# Reading a nanobody interface, edit by edit

The target is a cysteine methyltransferase from Actinomycetes, possibly just one domain: MERVREPDEFAERVLDLVERIPPGMVMSYGDVAEYLGEGGPRQVGRVMSLWGGGVPWWRVIRADGSAPPGHEARARAHWREEGTALRGDRVDMRHARWPGP

The starting binder is a nanobody: QVQLVESGGGLVQAGGSLRLSCAASGSIGRILAMGWYRQAPGKQRELVATINSRPEIYYADSVKGRFTISRDNAKNTVYLQMNSLKPEDTAVYYCRHVLQLGDDGVAYWGQGTQVTVSS

The predicted pose of the binder on its target:
Amino acid sequence: MERVREPDEFAERVLDLVERIPPGMVMSYGDVAEYLGEGGPRQVGRVMSLWGGGVPWWRVIRADGSAPPGHEARARAHWREEGTALRGDRVDMRHARWPGP
Amino acid sequence: QVQLVESGGGLVQAGGSLRLSCAASGSIGRILAMGWYRQAPGKQRELVATINSRPEIYYADSVKGRFTISRDNAKNTVYLQMNSLKPEDTAVYYCRHVLQLGDDGVAYWGQGTQVTVSS
Repeated sequence: MERVREPDEFAERVLDLVERIPPGMVMSYGDVAEYLGEGGPRQVGRVMSLWGGGVPWWRVIRADGSAPPGHEARARAHWREEGTALRGDRVDMRHARWPGP
Repeated sequence: QVQLVESGGGLVQAGGSLRLSCAASGSIGRILAMGWYRQAPGKQRELVATINSRPEIYYADSVKGRFTISRDNAKNTVYLQMNSLKPEDTAVYYCRHVLQLGDDGVAYWGQGTQVTVSS
């Protein structure tokens, strides 16, 4: 249980993985944690909240396909430009989910 | 009604080349993205290459430098040129388009074409 103001090793692993998510694909917070074998959706969410601004943050979403709260319009613009499969105002997770490298 | 028709698969020796085509027909709206996926026996379907409307192109690391995606927008057709083929490339290859339908981006899939690379 390590608390830091700068990215630790876990945070760097999260951010590195997020940068590899292909355009038009997404992972949920839980998917990221599962791929890394470390942490959970809340810990990934904290990393994204603190340091996610420099990575394609719109490709990391909630399991129901919704964007992070407060960023819905910006995320949707990115999804449309990338050709992400969408169902209404959410990502269609059946078709846009990326399992990792 | 939208249909995706793949062609170009087959059996080829390692080191060889194949070119896949996928034509979309029917009541096609705006195409947001086109791409290729593959699924080997016992494995999950994986993304191989995509091209979107910007255009922005993506390749999986396992095929980068060997495969080239391209498109002909007038024919609503996406291509995958596969060079320097390896036995590990053996899979069913699926084309996928994402079409704009109102506020939705709907994924359509082809039926798949077998690519077999012999050693």

The site centres on the target's helical Arg80, Glu81 and Glu82 and the loop from Gly83 to Gly88, with Pro22, Pro23 and His95 nearby. The nanobody meets it with all three CDR loops and some framework. Numbering is sequential along each chain, not by an antibody scheme.

Every structure and binding effect here is predicted, not measured. Each mutant is built on and compared with the reference, the best design so far.

## 1. G105D

What does G105D do to predicted affinity?

Result: It lowers it sharply. The binder's Gly105, in CDR3, makes a backbone-to-backbone hydrogen bond with the target's Leu86. With aspartate, no reliable pose emerges. A charge may be hard to accommodate where two backbones meet.

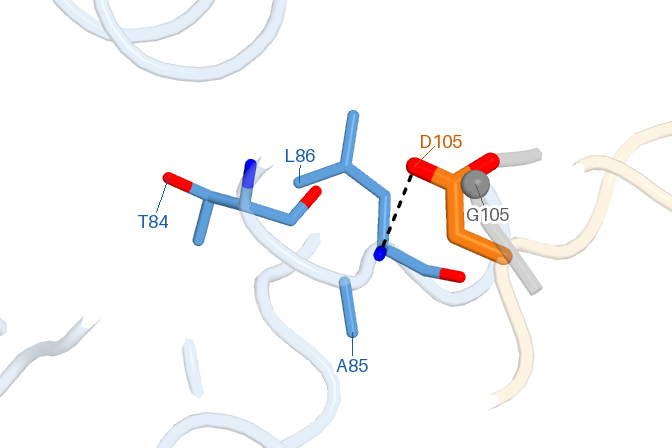
G105D beside the target's Thr84, Ala85 and Leu86, with the old side chain gray, the new orange and target residues blue. Dashes in these pictures mark polar contacts in a single prediction; only those that persist from model to model count as bonds in the text.

## 2. A33K + S53K + G105Q

Is A33K + S53K + G105Q a predicted improvement on the reference?

Result: No, a long step backward, with no dependable pose. In the reference, CDR1's Ala33 rests on the target's Gly83, CDR2's Ser53 grazes its Glu81, and Gly105 pairs with its Leu86. Three longer side chains may crowd these contacts, but we cannot single one out.

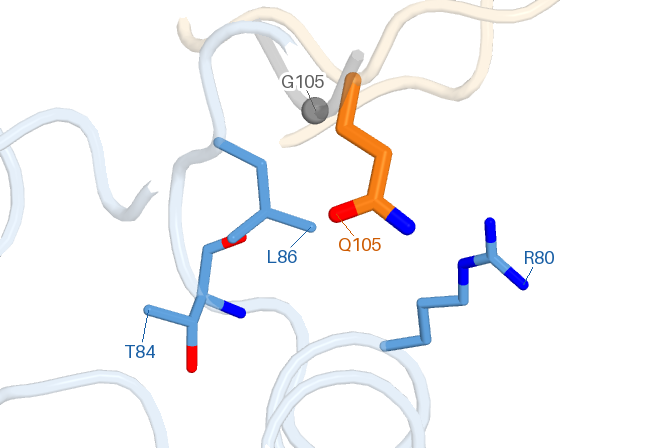
G105Q, laid onto the reference pose, near the target's Arg80, Thr84 and Leu86.

## 3. L32F

Could you tell me whether L32F improves predicted binding?

Result: No, it declines steeply. CDR1's Leu32 only brushes the target's Arg80 and Gly83, yet phenylalanine leaves the pose uncertain. So light a contact hardly explains the loss; perhaps the ring disturbs the loop.

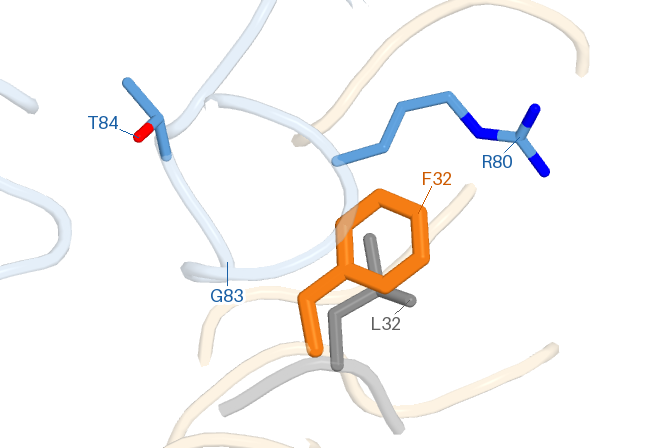
L32F near the target's Arg80, Gly83 and Thr84.

## 4. A33H

We need predicted binding at least as good as the reference's. Does A33H clear that bar?

Result: No, it falls far short. The binder's Ala33 sets a methyl group against the target's Gly83, and histidine yields no convincing complex. Glycine allows a close approach, probably too close for a ring.

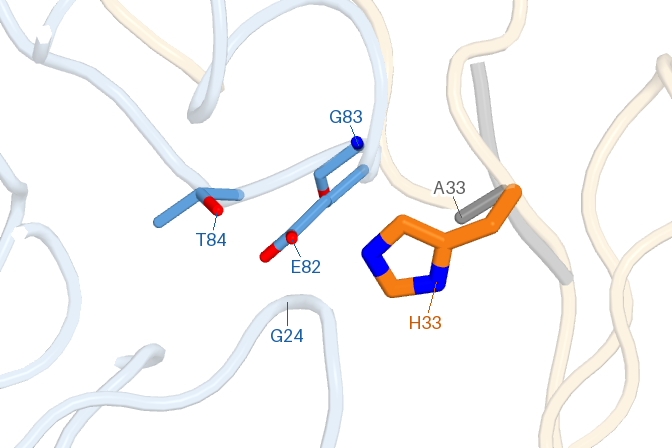
A33H, laid onto the reference pose, near the target's Gly24, Glu82, Gly83 and Thr84.

## 5. T50G + E56N + R96F + V98S

True or false: with T50G + E56N + R96F + V98S, predicted binding is weaker than the reference's.

Result: True, much weaker, and the pose is unresolved. CDR2's Thr50 and Glu56 touch the target's Pro23, the former only faintly. CDR3's Arg96 hydrogen-bonds to the backbone of the target's His95, and Val98 covers its Gly83. Removing Glu56's charge near the target's Glu82 might help, but lost packing and a lost hydrogen bond could outweigh that.

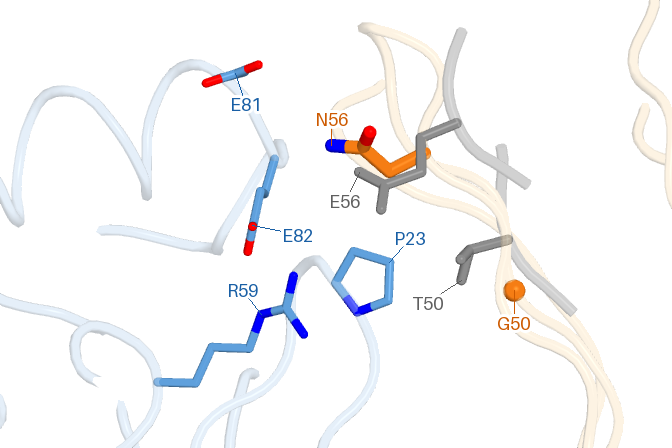
E56N and T50G near the target's Pro23, Arg59, Glu81 and Glu82.

## 6. A33N

Does A33N improve or worsen predicted binding?

Result: It improves it, and becomes the reference. The binder's Asn33 keeps alanine's contact with the target's Gly83 and adds a hydrogen bond to the backbone of its Glu82. The binder's Val98 also gains contact with the target's Ala85. A short amide seems able to reach the backbone without crowding it.

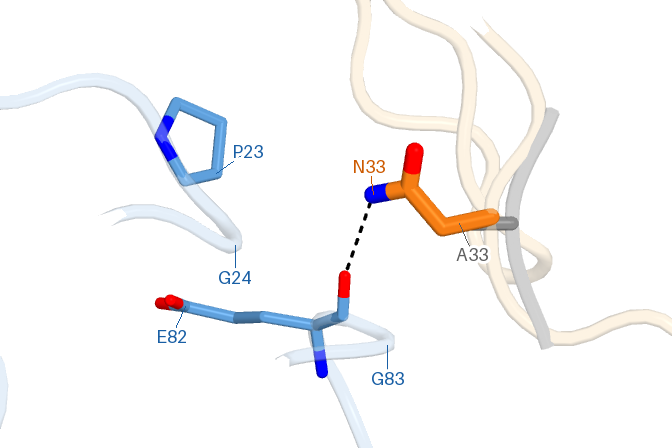
A33N near the target's Pro23, Gly24, Glu82 and Gly83.

## 7. L32G + R54K + Y58T + V98A

What does L32G + R54K + Y58T + V98A do to predicted affinity?

Result: It lowers it greatly, leaving no credible pose. The binder's Leu32 and Val98 lie against the target's Gly83, CDR2's Tyr58 covers its Pro22 and Pro23, and Arg54 forms a salt bridge with its Glu81. Lysine keeps the charge, but the other edits all remove packing surface, a plausible shared cause.

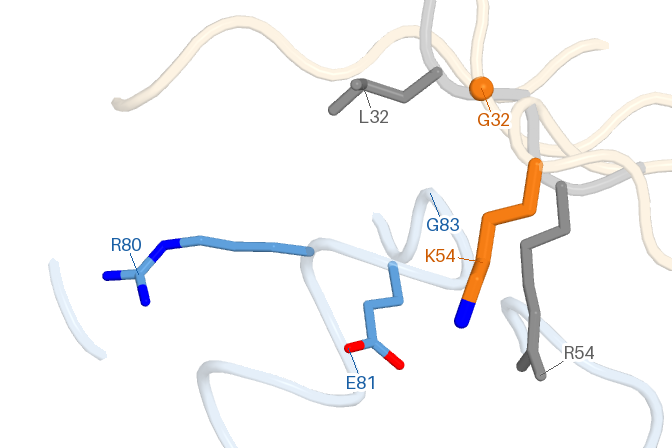
R54K and L32G near the target's Arg80, Glu81 and Gly83.

## 8. N52Q + Q100R + D104G

Is N52Q + Q100R + D104G expected to bind better than the reference?

Result: No, far worse, with no settled pose. CDR2's Asn52 rests against the target's Glu82, while CDR3's Gln100 skims its Arg80 and Asp104 hydrogen-bonds to its Gly88 backbone. Placing arginine beside arginine and deleting the aspartate side chain are both suspects.

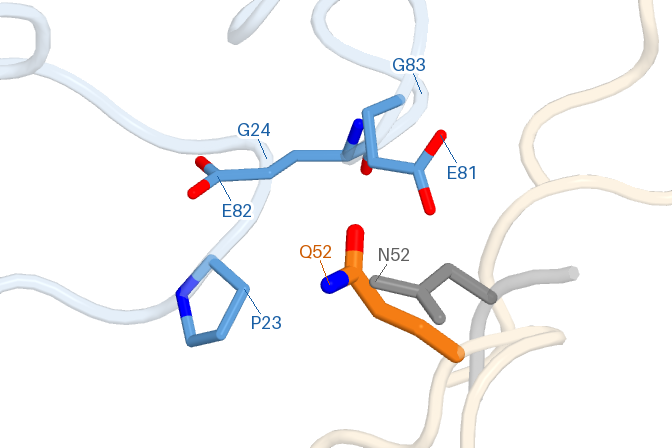
N52Q near the target's Pro23, Gly24, Glu81, Glu82 and Gly83.

## 9. L32K + N52K + G102D

Does predicted binding improve with L32K + N52K + G102D?

Result: No, it drops heavily, and no trustworthy pose remains. The binder's Leu32 contacts the target's Gly83, Asn52 its Glu82, and Gly102, marginally, its Arg80. Lys52 and Asp102 look like matching charges, but a charge also needs room and the right geometry, which may be missing here.

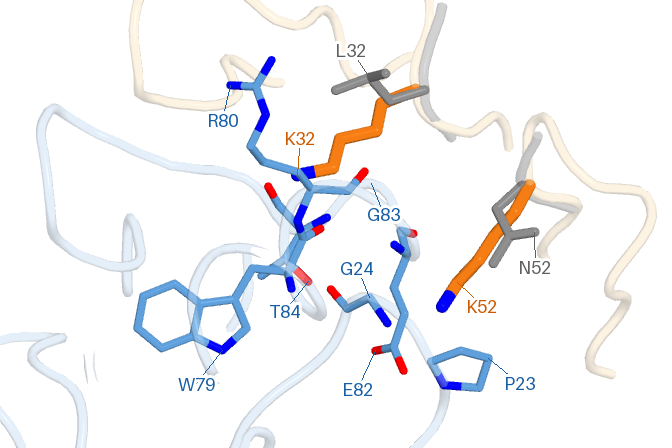
N52K and L32K, laid onto the reference pose, near the target's Pro23, Arg80, Glu82 and Gly83.

## 10. R96K + D103G + D104T

Does R96K + D103G + D104T at least match the reference's predicted binding?

Result: No, it misses by a wide margin, without a clear pose. The edits alter three hydrogen-bonding CDR3 residues: Arg96 reaches the target's His95 backbone, Asp103's backbone its Arg76, and Asp104 its Gly88 backbone. Changing them together may unseat the loop.

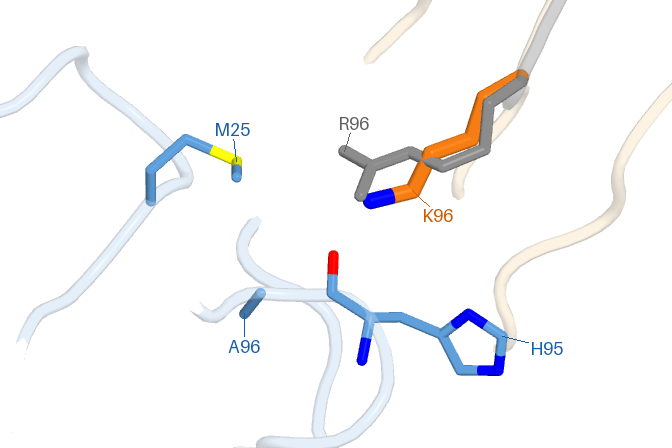
R96K, laid onto the reference pose, near the target's Met25, His95 and Ala96.

## 11. G105V

True or false: G105V weakens predicted binding.

Result: True, severely. The binder's Val105 keeps glycine's backbone bond with the target's Leu86 and adds packing against it. However, the binder's Asp103 and Asp104 lose their hydrogen bonds to the target's Arg76 and Gly88, and framework Leu47 leaves its Met25. In this background, the local gain apparently costs contacts elsewhere.

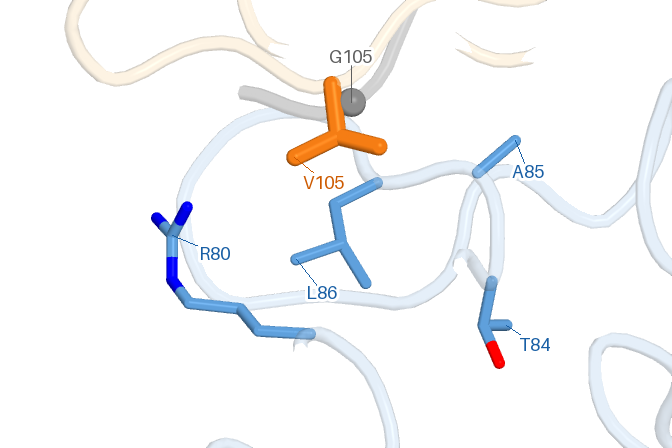
G105V near the target's Arg80, Thr84, Ala85 and Leu86.

## 12. N33Q + R96Q + G102D + G105P

Does N33Q + R96Q + G102D + G105P help or hurt predicted binding?

Result: It hurts badly, and the pose becomes doubtful. The binder's Asn33, Arg96 and Gly105 all bond to target backbone, at Glu82, His95 and Leu86, while Gly102 grazes the target's Arg80. Proline lacks a backbone NH and may spoil the Leu86 pairing, though any of the edits could contribute.

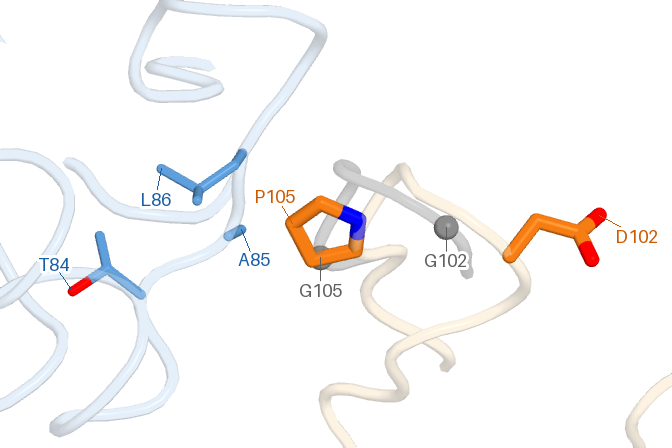
G105P and G102D, laid onto the reference pose, near the target's Thr84, Ala85 and Leu86.

## 13. N52V

What does N52V do to predicted affinity?

Result: It lowers it. The binder's Val52 keeps asparagine's contact with the target's Glu82 and adds its Pro23, but the binder's Val98 loses the target's Ala85. The trade may be unfavorable here, though the contacts do not settle why.

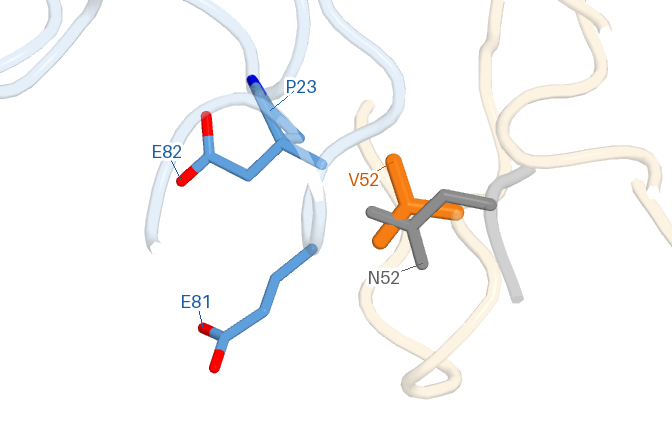
N52V near the target's Pro23, Glu81 and Glu82.

## 14. R96K + G105F + A107L

Is R96K + G105F + A107L a predicted improvement?

Result: No, a major setback, with no reliable placement. CDR3's Arg96 and Ala107 both meet the target's His95, and Gly105 pairs with its Leu86. Phenylalanine and leucine may be too bulky, and lysine may not reproduce arginine's hydrogen bond.

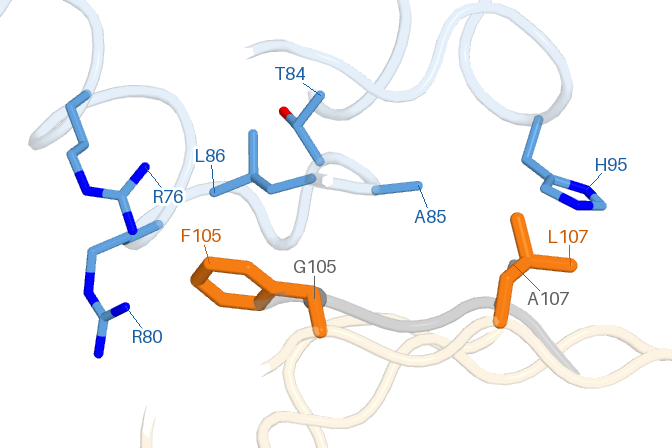
G105F and A107L, laid onto the reference pose, near the target's Arg80, Leu86 and His95.

## 15. L99M

Could you tell me whether L99M improves predicted binding?

Result: No, it is on a par, and the reference stays. Neither leucine nor methionine at this CDR3 position keeps a lasting contact with the target, so a similar hydrophobic side chain probably changes little.

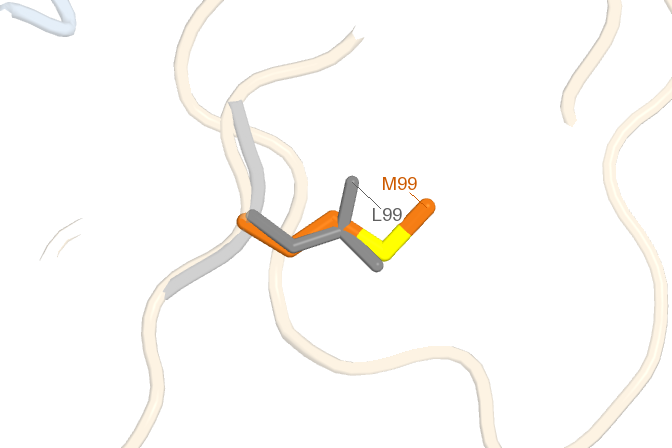
L99M, with no target residue close enough to draw.

## 16. N33Q + G105I + A107I

Does N33Q + G105I + A107I reach the reference's predicted affinity?

Result: No, it lands well below, with no firm pose. Glutamine may overshoot the bond from the binder's Asn33 to the target's Glu82 backbone. The isoleucines also add bulk where Gly105 and Ala107 meet the target's Leu86 and His95. Their effects cannot be separated.

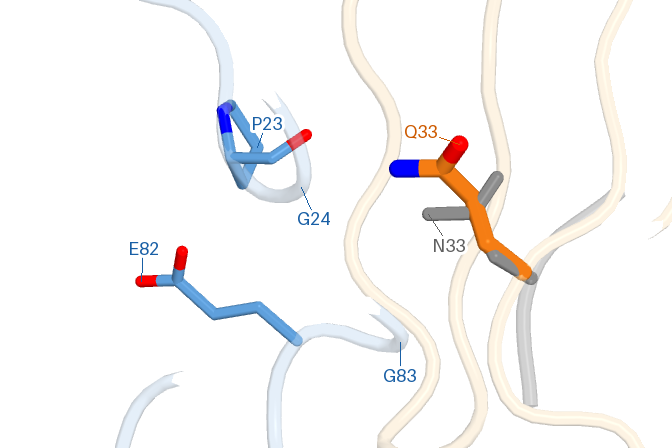
N33Q, laid onto the reference pose, near the target's Pro23, Gly24, Glu82 and Gly83.

## 17. N52V + Q100E + G105V + A107P

True or false: N52V + Q100E + G105V + A107P is predicted to bind less well than the reference.

Result: False; it is predicted to bind better and becomes the reference. The binder's Glu100 turns a glancing contact into a salt bridge with the target's Arg80. Val105 keeps the backbone bond and now lies along the target's Gly83 to Leu86. Val52 adds the target's Pro23, as does Thr50, and Pro107 keeps alanine's contact with its His95.

The binder gives up Leu47's contact with the target's Met25, Val98's with its Ala85, and Trp109's hydrogen bond to its His95. Notice that each valine hurt on its own. The salt bridge or a stiffer, proline-containing loop may let them fit, but no mutant isolates either.

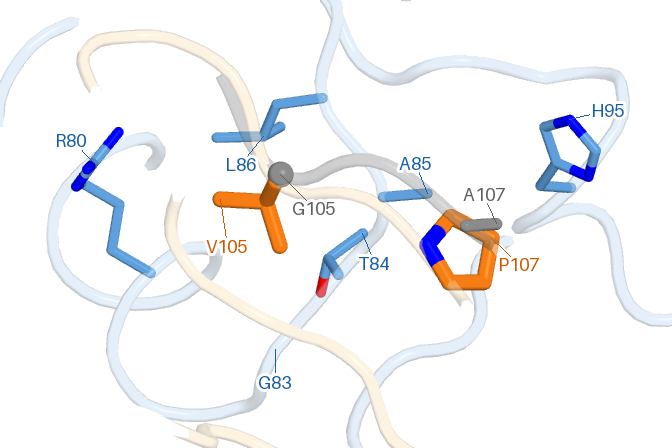
G105V and A107P near the target's Arg80, Gly83 to Leu86, and His95.

## 18. L32F + E56R + Y58I

Does L32F + E56R + Y58I improve or worsen predicted binding?

Result: It worsens it greatly, leaving the pose undetermined. The binder's Glu56 now forms a salt bridge with the target's Arg59, which arginine could turn into repulsion. Isoleucine removes Tyr58's ring from the target's Pro22. L32F, beside the target's Arg80 and Gly83, was already harmful alone.

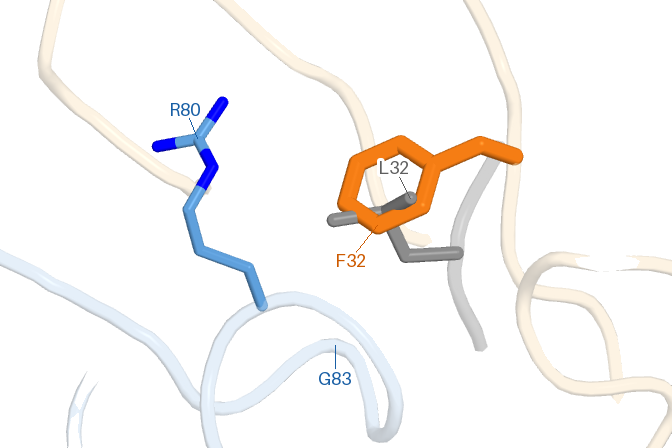
L32F near the target's Arg80 and Gly83.

## 19. P55G + L101R + V106I

What does P55G + L101R + V106I do to predicted affinity?

Result: It raises it, and all three edits are kept. Neither CDR2 position 55 nor CDR3 positions 101 and 106 touch the target consistently, before or after. Contacts do not explain the gain; altered loop shape is one possibility.

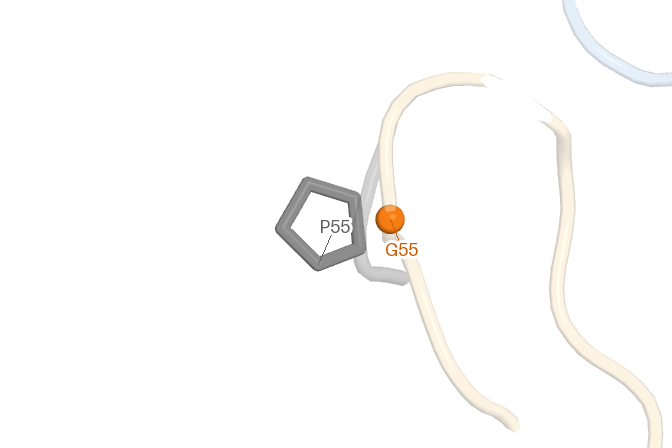
P55G, with no target residue close enough to draw.

## What the predictions favor

Mutant 19 is the best overall, with a confidently modelled interface and far better predicted binding than the start. It carries A33N + N52V + P55G + Q100E + L101R + G105V + V106I + A107P.

Its sequence is: QVQLVESGGGLVQAGGSLRLSCAASGSIGRILNMGWYRQAPGKQRELVATIVSRGEIYYADSVKGRFTISRDNAKNTVYLQMNSLKPEDTAVYYCRHVLERGDDVIPYWGQGTQVTVSS

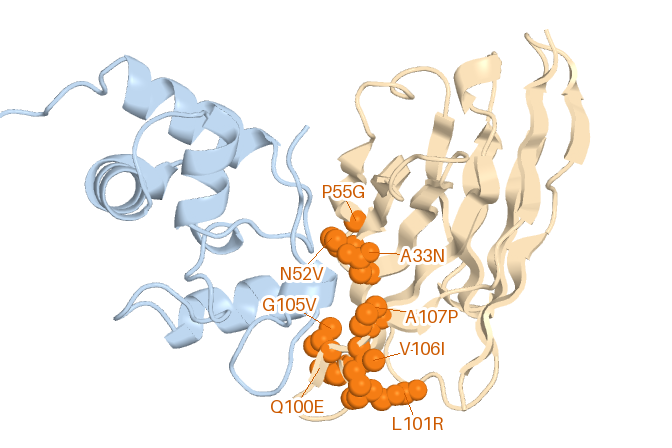
The final complex, with the target pale blue, the binder pale orange and side chains that differ from the start as orange spheres.

The predictions favor a close fit to the target's exposed backbone. The clearest single-edit gain is the binder's Asn33, a short amide that bonds to the target's Glu82 backbone. In CDR3, Arg96, Asp104 and the backbone of residue 105 bond to the backbones of the target's His95, Gly88 and Leu86.

Around these bonds, the best design places aliphatic side chains, Leu32, Val98 and Val105, over the target's Gly83, and Pro107 against its Ala85 and His95. The binder's Leu47, Val52 and Tyr58 cover the target's paired prolines. Charges are matched: the binder's Arg54, Glu56, Asp61 and Glu100 face the target's Glu81, Arg59, Arg20 and Arg80, respectively.

The predictions argue against phenylalanine at binder position 32, histidine at 33, aspartate at 105, and changing several anchoring residues at once. They favor valine at 52 and 105 only in combination, as introduced alongside Glu100 and Pro107.